# Side-chain changes in a minibinder against a bacterial HTH cro/C1-type protein

The target was a bacterial HTH cro/C1-type domain-containing protein.

Target sequence: MSMKNPPHPGLVVLGECIEPFGLSITDAATALGVTRNTLSELVNGKRGISPEMAVRLAKVFGGTEDGWLVQQAHYELAQVRRDQIKVRRLHVA

Starting binder sequence: GVSAKEIQEEIKKLSPKEMEKAIKKLIKLVKENKGSSDTLEESYKEFKKADKKQKLTIFLLALQRFYRFLRDELKLSKNEALAKALEVMKEVR

Computed backbone of the complex, before any changes:
């Protein structure tokens, strides 16, 4: 049984940083110094958290730069189809 | 438990003066719980300079930073953190 995938990191940004207090996407984007479209793509799962975005999120909303990047990395690892990855072991005679 | 709609409805009831008072209470609570209030203190300074529209956005960001402090440093559940934010807002009305 495979483990349930973590949510896209943009959904975490939406649910933990933006929605609880009623920030609009436009106002949140302004605070982050990005376009509304850039933030919209993130919170809709069309864009990941880049290193620059991780710095912006930490500065505006808190958390750590590394914490945001690790969340992105965990998400990406969870998307890997491990059964489709074939490797060759080195034979030592 | 406490919903985002309940939080947003209480925010709508606050005057800019009550928002200012709330930010001061957030700073006090963070200090009492041995957290760094530097970011909230900067929010307070910017709140005082801002026009009415910007005051709301700064207030929402201050609430969000307080929420993250409660979640990340005090390890409160989402419901407990939202309830504390709601309590502060009711106290300043």
């Amino acid at each position: 049984m495979s483990m349930k995938n973590p949510p896209h990191p943009g959904l975490v940004v939406l649910g933990e940083c933006i929605e609880p207090f009623g920030l609009s996407i436009t106002d949140a984007a302004t605070a982050l110094g990005v376009t509304r479209n850039t933030l919209s793509e993130l919170v809709n799962g069309k864009r990941g958290i880049s290193p620059e975005m991780a710095v912006r999120l930490a500065k505006v909303f808190g958390g750590t730069e590394d914490g945001w990047l690790v969340q992105q990395a965990h998400y990406e690892l969870a998307q890997v189809r491990r059964d489709q990855i074939k490797v060759r072991r080195l034979h030592v005679a | 438990g406490v919903s985002a709609k309940e939080i947003q409805e209480e925010i709508k009831k606050l005057s800019p003066k009550e928002m200012e008072k709330a930010i001061k209470k957030l700073i006090k609570l963070v200090k009492e719980n041995k957290g760094s209030s530097d970011t909230l203190e900067e929010s307070y300074k910017e709140f005082k300079k801002a026009d009415k529209k910007q005051k709301l956005t700064i207030f929402l960001l201050a609430l969000q930073r307080f929420y993250r402090f409660l979640r990340d440093e005090l390890k409160l559940s989402k419901n407990e953190a939202l309830a504390k934010a709601l309590e502060v807002m009711k106290e300043v009305r």

All structures and changes in binding described here were computed rather than measured.

## 1. Gln64→Asp and Arg68→His

Changing Gln64→Asp and Arg68→His together, both in binder helix 4, was disfavored by the calculation relative to the starting design. Asp64 still lay against target Cys17, Phe21 and Phe61 but lost glutamine's hydrogen bond to the target Glu16 backbone. His68 bonded to that backbone, replacing arginine's salt bridge with Glu16. A carboxylate among nonpolar groups may have been costly, although the two effects were not separated.

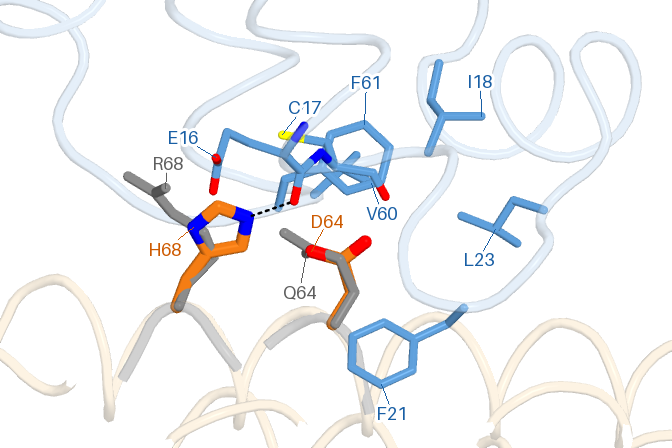
Gln64→Asp and Arg68→His near target Glu16, Cys17, Phe21 and Phe61, with old side chains in gray, new ones in orange and target residues in blue. Throughout, dashed lines are the polar contacts of just the one model drawn; some don't hold up in repeat predictions, and the text doesn't count them.

## 2. Ile11→Met and Arg68→Tyr

The calculation was essentially indifferent to Ile11→Met in helix 1 combined with Arg68→Tyr, so the starting design remained the current lead. Met11 only grazed target Phe21, which isoleucine had packed against. Tyr68 traded the salt bridge for packing across target Glu16, Cys17, Gly62, Gly63 and Trp68. Gains and losses may have canceled.

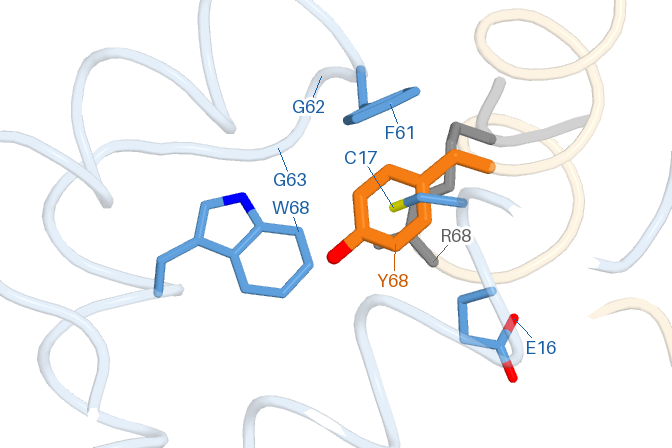
Arg68→Tyr with target Glu16, Cys17, Gly62, Gly63 and Trp68.

## 3. Leu63→Phe and Leu82→Pro

The variant carrying Leu63→Phe in helix 4 and Leu82→Pro in helix 5 was strongly disfavored. Both leucines had rested against target Phe21, and the altered binder could not be placed reliably on the target. Proline may have disrupted its helix, or the larger phenylalanine may have crowded the target's ring.

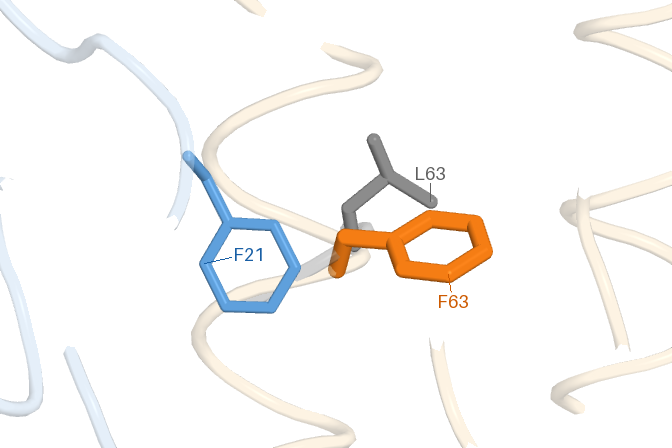
Leu63→Phe beside target Phe21.

## 4. Tyr67→Lys

Tyr67→Lys, in helix 4, was heavily disfavored by the calculation. Tyrosine had hydrogen-bonded to target Glu16 while lying against both that residue and Phe21; with lysine, no dependable model of the complex emerged. Although lysine can pair with glutamate, it probably could not replace the packing of an aromatic ring.

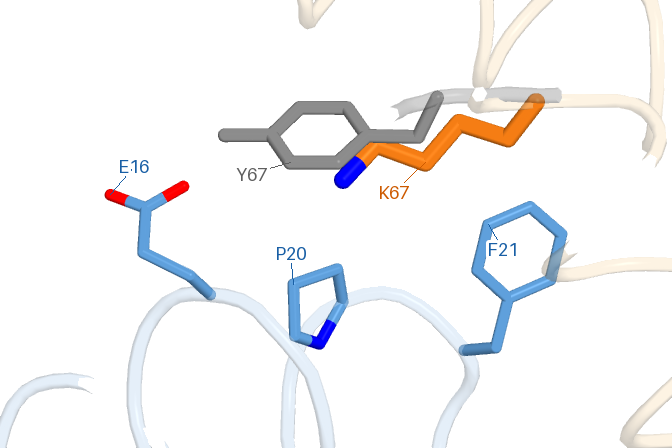
Tyr67→Lys with target Glu16, Pro20 and Phe21.

## 5. Leu60→Trp

The calculation strongly disfavored Leu60→Trp in helix 4. Leucine had contacted target Leu23, and tryptophan reached Phe21 and Gly22 as well. However, binder Arg65 lost its hydrogen bond to the target Ala58 backbone and its contact with target Phe61. The bulky indole may have shifted the helix, widening local contact at the expense of the overall fit.

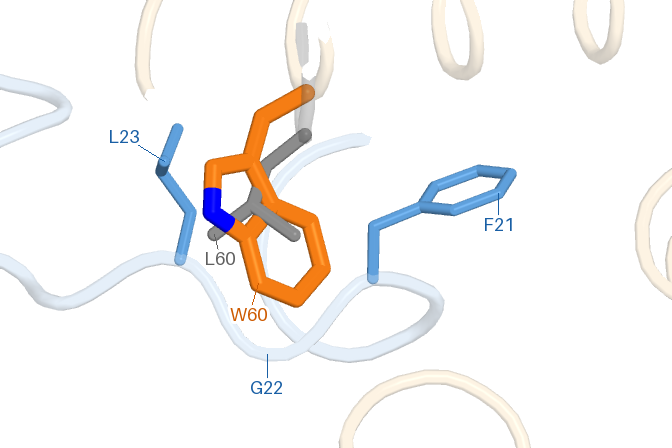
Leu60→Trp with target Phe21, Gly22 and Leu23.

## 6. Gln8→Lys

Gln8→Lys, in helix 1, was favored by the calculation, and this variant became the current lead. Glutamine had rested on Gly22 in a target loop, whereas lysine hardly reached it, so the contacts did not explain the gain. Longer-range attraction to acidic target residues such as Glu19 was one possibility.

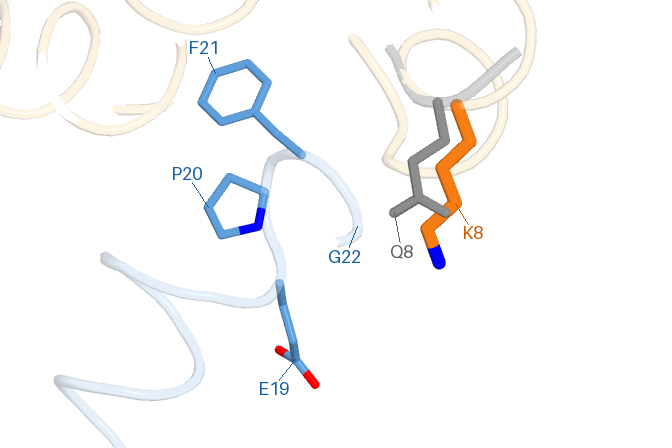
Gln8→Lys with target Glu19, Pro20, Phe21 and Gly22.

## 7. Ile7→Val and Gln64→Met

Adding Ile7→Val in helix 1 and Gln64→Met to the current lead was strongly disfavored. Val7 kept isoleucine's contact with target Phe21. Met64 retained glutamine's nonpolar neighbors and added target Pro20 but could not donate a hydrogen bond to the Glu16 backbone. Binder Lys78 also lost its bond to the target Gly15 backbone. This variant alone could not show which change was responsible.

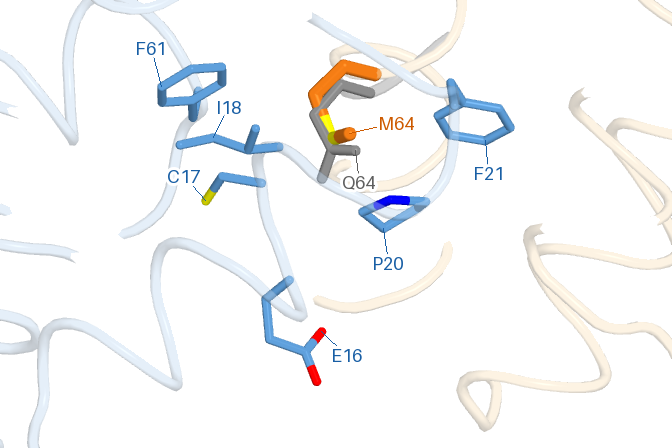
Gln64→Met with target Glu16, Cys17, Pro20, Phe21 and Phe61.

## 8. Leu60→Phe

Leu60→Phe was disfavored by a wide margin. In the current lead, leucine touched target Phe21 and Leu23, but the variant yielded no trustworthy binding arrangement. Together with the tryptophan result, this suggested that the site had room for an aliphatic side chain but not for a rigid ring.

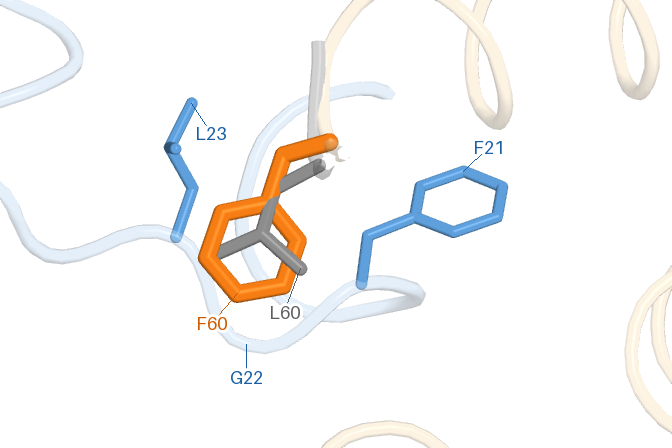
Leu60→Phe with target Phe21, Gly22 and Leu23.

## 9. Gln64→Met

Made on its own, Gln64→Met was strongly disfavored, showing that Val7 was not needed for a large penalty. Methionine still met target Cys17, Phe21 and Phe61, but the bonds to the target Glu16 and Gly15 backbones again disappeared, and binder Ile11 lost touch with Phe21. The long side chain may have fitted this site poorly and displaced neighboring contacts.

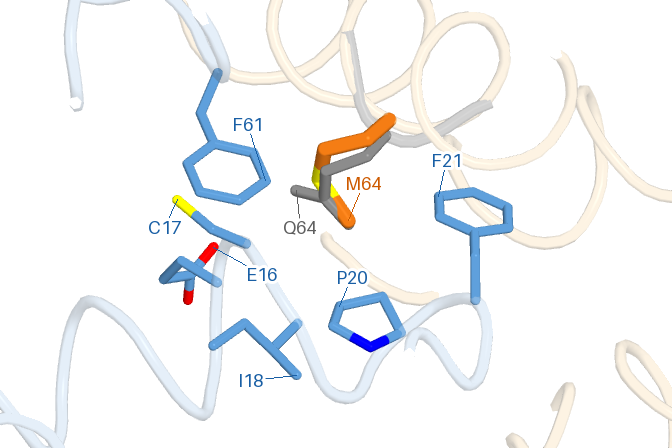
Gln64→Met among target Glu16, Cys17, Phe21 and Phe61.

## 10. Arg71→Tyr

The calculation disfavored Arg71→Tyr in helix 4. Arginine had formed a salt bridge with target Glu16, whereas tyrosine found no lasting partner. Binder Gln64 and Tyr67 also lost their hydrogen bonds to that glutamate. Binder Lys78 formed a new salt bridge with it, but this apparently did not compensate.

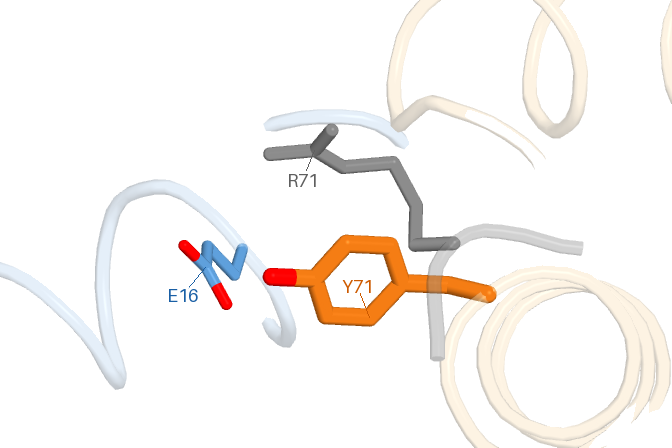
Arg71→Tyr beside target Glu16.

## 11. Arg65→Leu

Arg65→Leu, also in helix 4, was disfavored relative to the current lead. Leucine preserved the contact with target Phe61 but lost both the contact with target Gly62 and the hydrogen bond to the target Ala58 backbone. Arginine probably suited this spot because it could reach backbone carbonyls near the end of a target helix.

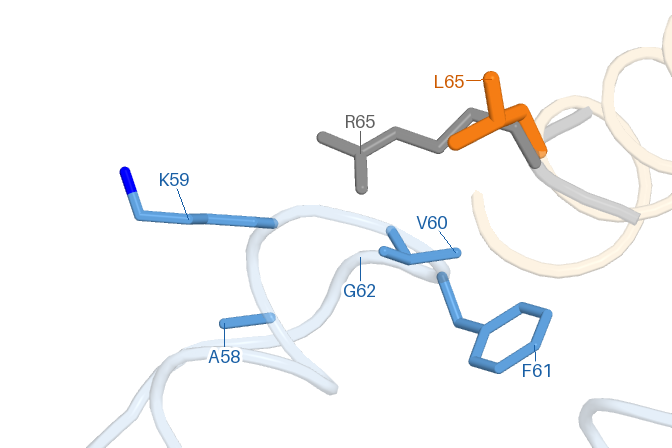
Arg65→Leu with target Ala58, Lys59, Val60, Phe61 and Gly62.

## 12. Ile11→Val

Shortening a helix 1 side chain through Ile11→Val was disfavored. Isoleucine had reached target Phe21, but valine made no persistent contact with the target. Among other shifts, binder Leu60 also lost touch with that ring. Isoleucine's extra carbon seemed to help complete the packing around Phe21.

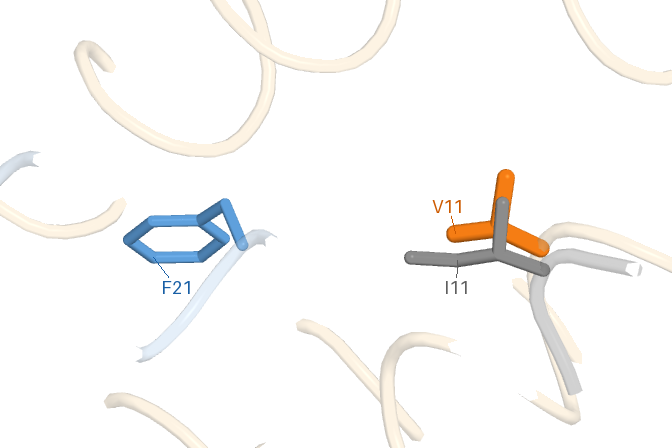
Ile11→Val beside target Phe21.

## 13. Gln64→Val

The calculation favored Gln64→Val, which joined Lys8 in the current lead. Valine kept the contacts with target Cys17, Phe21 and Phe61 while giving up the hydrogen bond to the Glu16 backbone. That bond was therefore dispensable, and its loss alone was unlikely to explain the methionine result. A compact nonpolar side chain appeared to suit this hydrophobic site better than a longer or charged one.

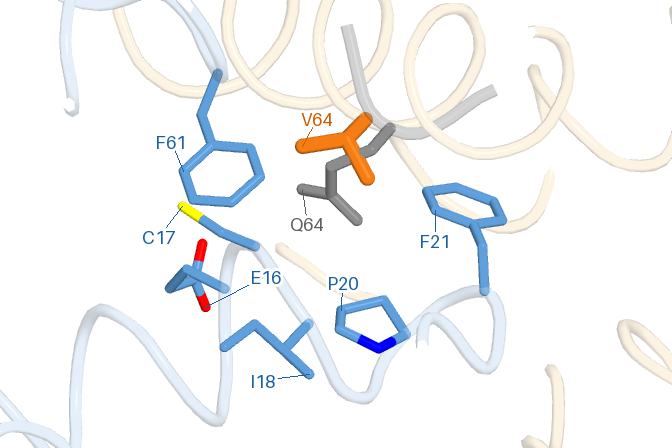
Gln64→Val with target Glu16, Cys17, Phe21 and Phe61.

## 14. Val64→Leu and Arg65→Val

The paired changes Val64→Leu and Arg65→Val were strongly disfavored. Leu64 kept valine's contacts and extended to target Pro20 and Leu23. Val65 still touched target Phe61 but lacked arginine's hydrogen bonds to the target backbone at Lys59 and Val60. Crowding at binder position 64 and lost bonding at 65 both agreed with earlier variants, though their shares remained unresolved.

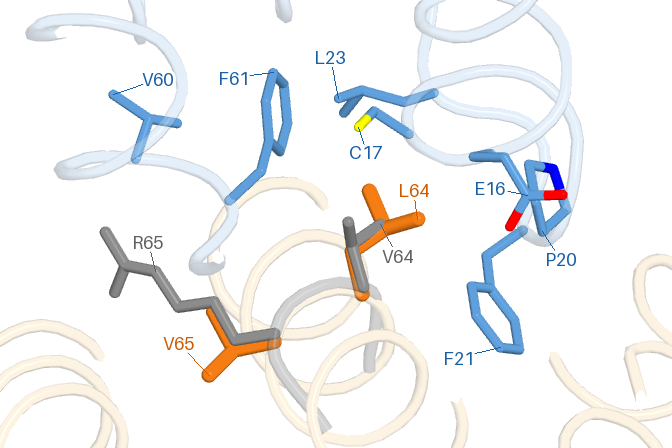
Val64→Leu and Arg65→Val with target Cys17, Pro20, Phe21, Leu23, Val60 and Phe61.

## 15. Leu61→Met

Leu61→Met, in binder helix 4, was disfavored by the calculation. Methionine met the same target residues as leucine, namely Leu23, Ala31 and Phe61, and binder Asp72 gained a hydrogen bond to the target Gly63 backbone. These contacts did not account for the outcome, although ordering a more flexible side chain may have carried a cost.

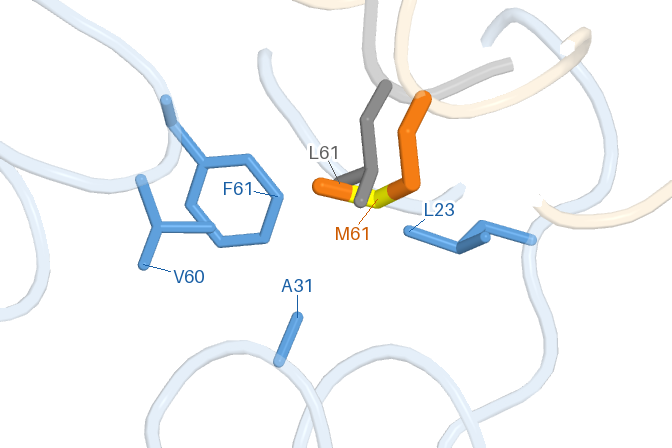
Leu61→Met with target Leu23, Ala31, Val60 and Phe61.

## 16. Leu61→Ile and Arg68→Met

Leu61→Ile together with Arg68→Met was favored, and both changes were carried forward. Ile61 kept the contact with target Leu23 but not those with Ala31 and Phe61. Met68 lay against target Gly62 in place of arginine's salt bridge with Glu16, and binder Tyr67 gained contact with target Pro20. As in the Tyr68 variant, the salt bridge seemed replaceable by packing, but neither change could be credited separately.

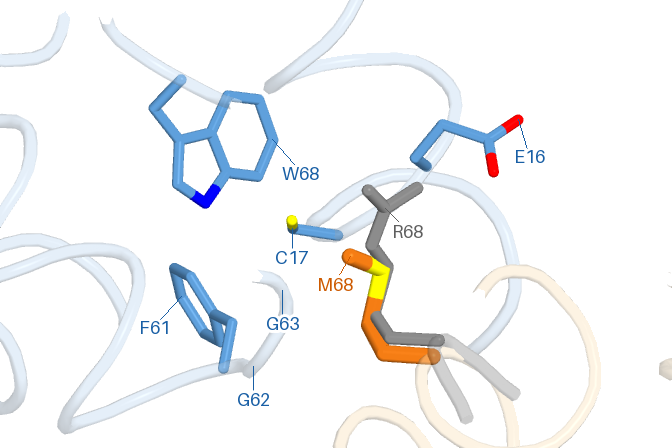
Arg68→Met with target Glu16, Cys17, Phe61 and Gly62.

## The final design and the target's preferences

The best design combined Gln8→Lys, Leu61→Ile, Gln64→Val and Arg68→Met. The calculation strongly favored it over the starting design, and its interface was predicted with confidence.

Final binder sequence: GVSAKEIKEEIKKLSPKEMEKAIKKLIKLVKENKGSSDTLEESYKEFKKADKKQKLTIFLIALVRFYMFLRDELKLSKNEALAKALEVMKEVR

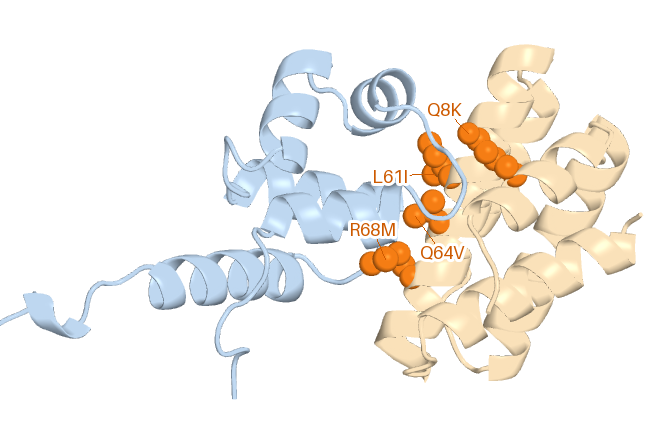
The final complex, with the target in pale blue, the binder in pale orange and side chains that differ from the start as orange spheres.

The predictions favored a close nonpolar fit around target Phe21, supplied in the final design by binder Ile7, Leu63, Val64, Tyr67, Leu82 and Ala85. Binder position 64 was best served by compact valine, 67 by tyrosine rather than lysine, and 11 by isoleucine rather than valine. Branched aliphatic side chains at binder positions 60 and 61 covered target Leu23.

Around this center, the predictions favored keeping binder Arg65 bonded to the target backbone, and binder Tyr67 and Arg71 paired with target Glu16. Binder Thr57 and Lys78 added modeled hydrogen bonds to target Asp27 and the Gly15 backbone, respectively, but were never varied. Lysine was preferred to glutamine at binder position 8, and position 68 did not require a charge.

The changes to avoid, according to the calculation, were aromatic rings at binder position 60, methionine at 61 or 64, and loss of the arginines at 65 and 71. Aspartate or leucine at 64, phenylalanine at 63 and proline at 82 were also suspect, though tested only alongside other changes. Overall, side-chain shape appeared to matter more for predicted binding than reaching additional target residues.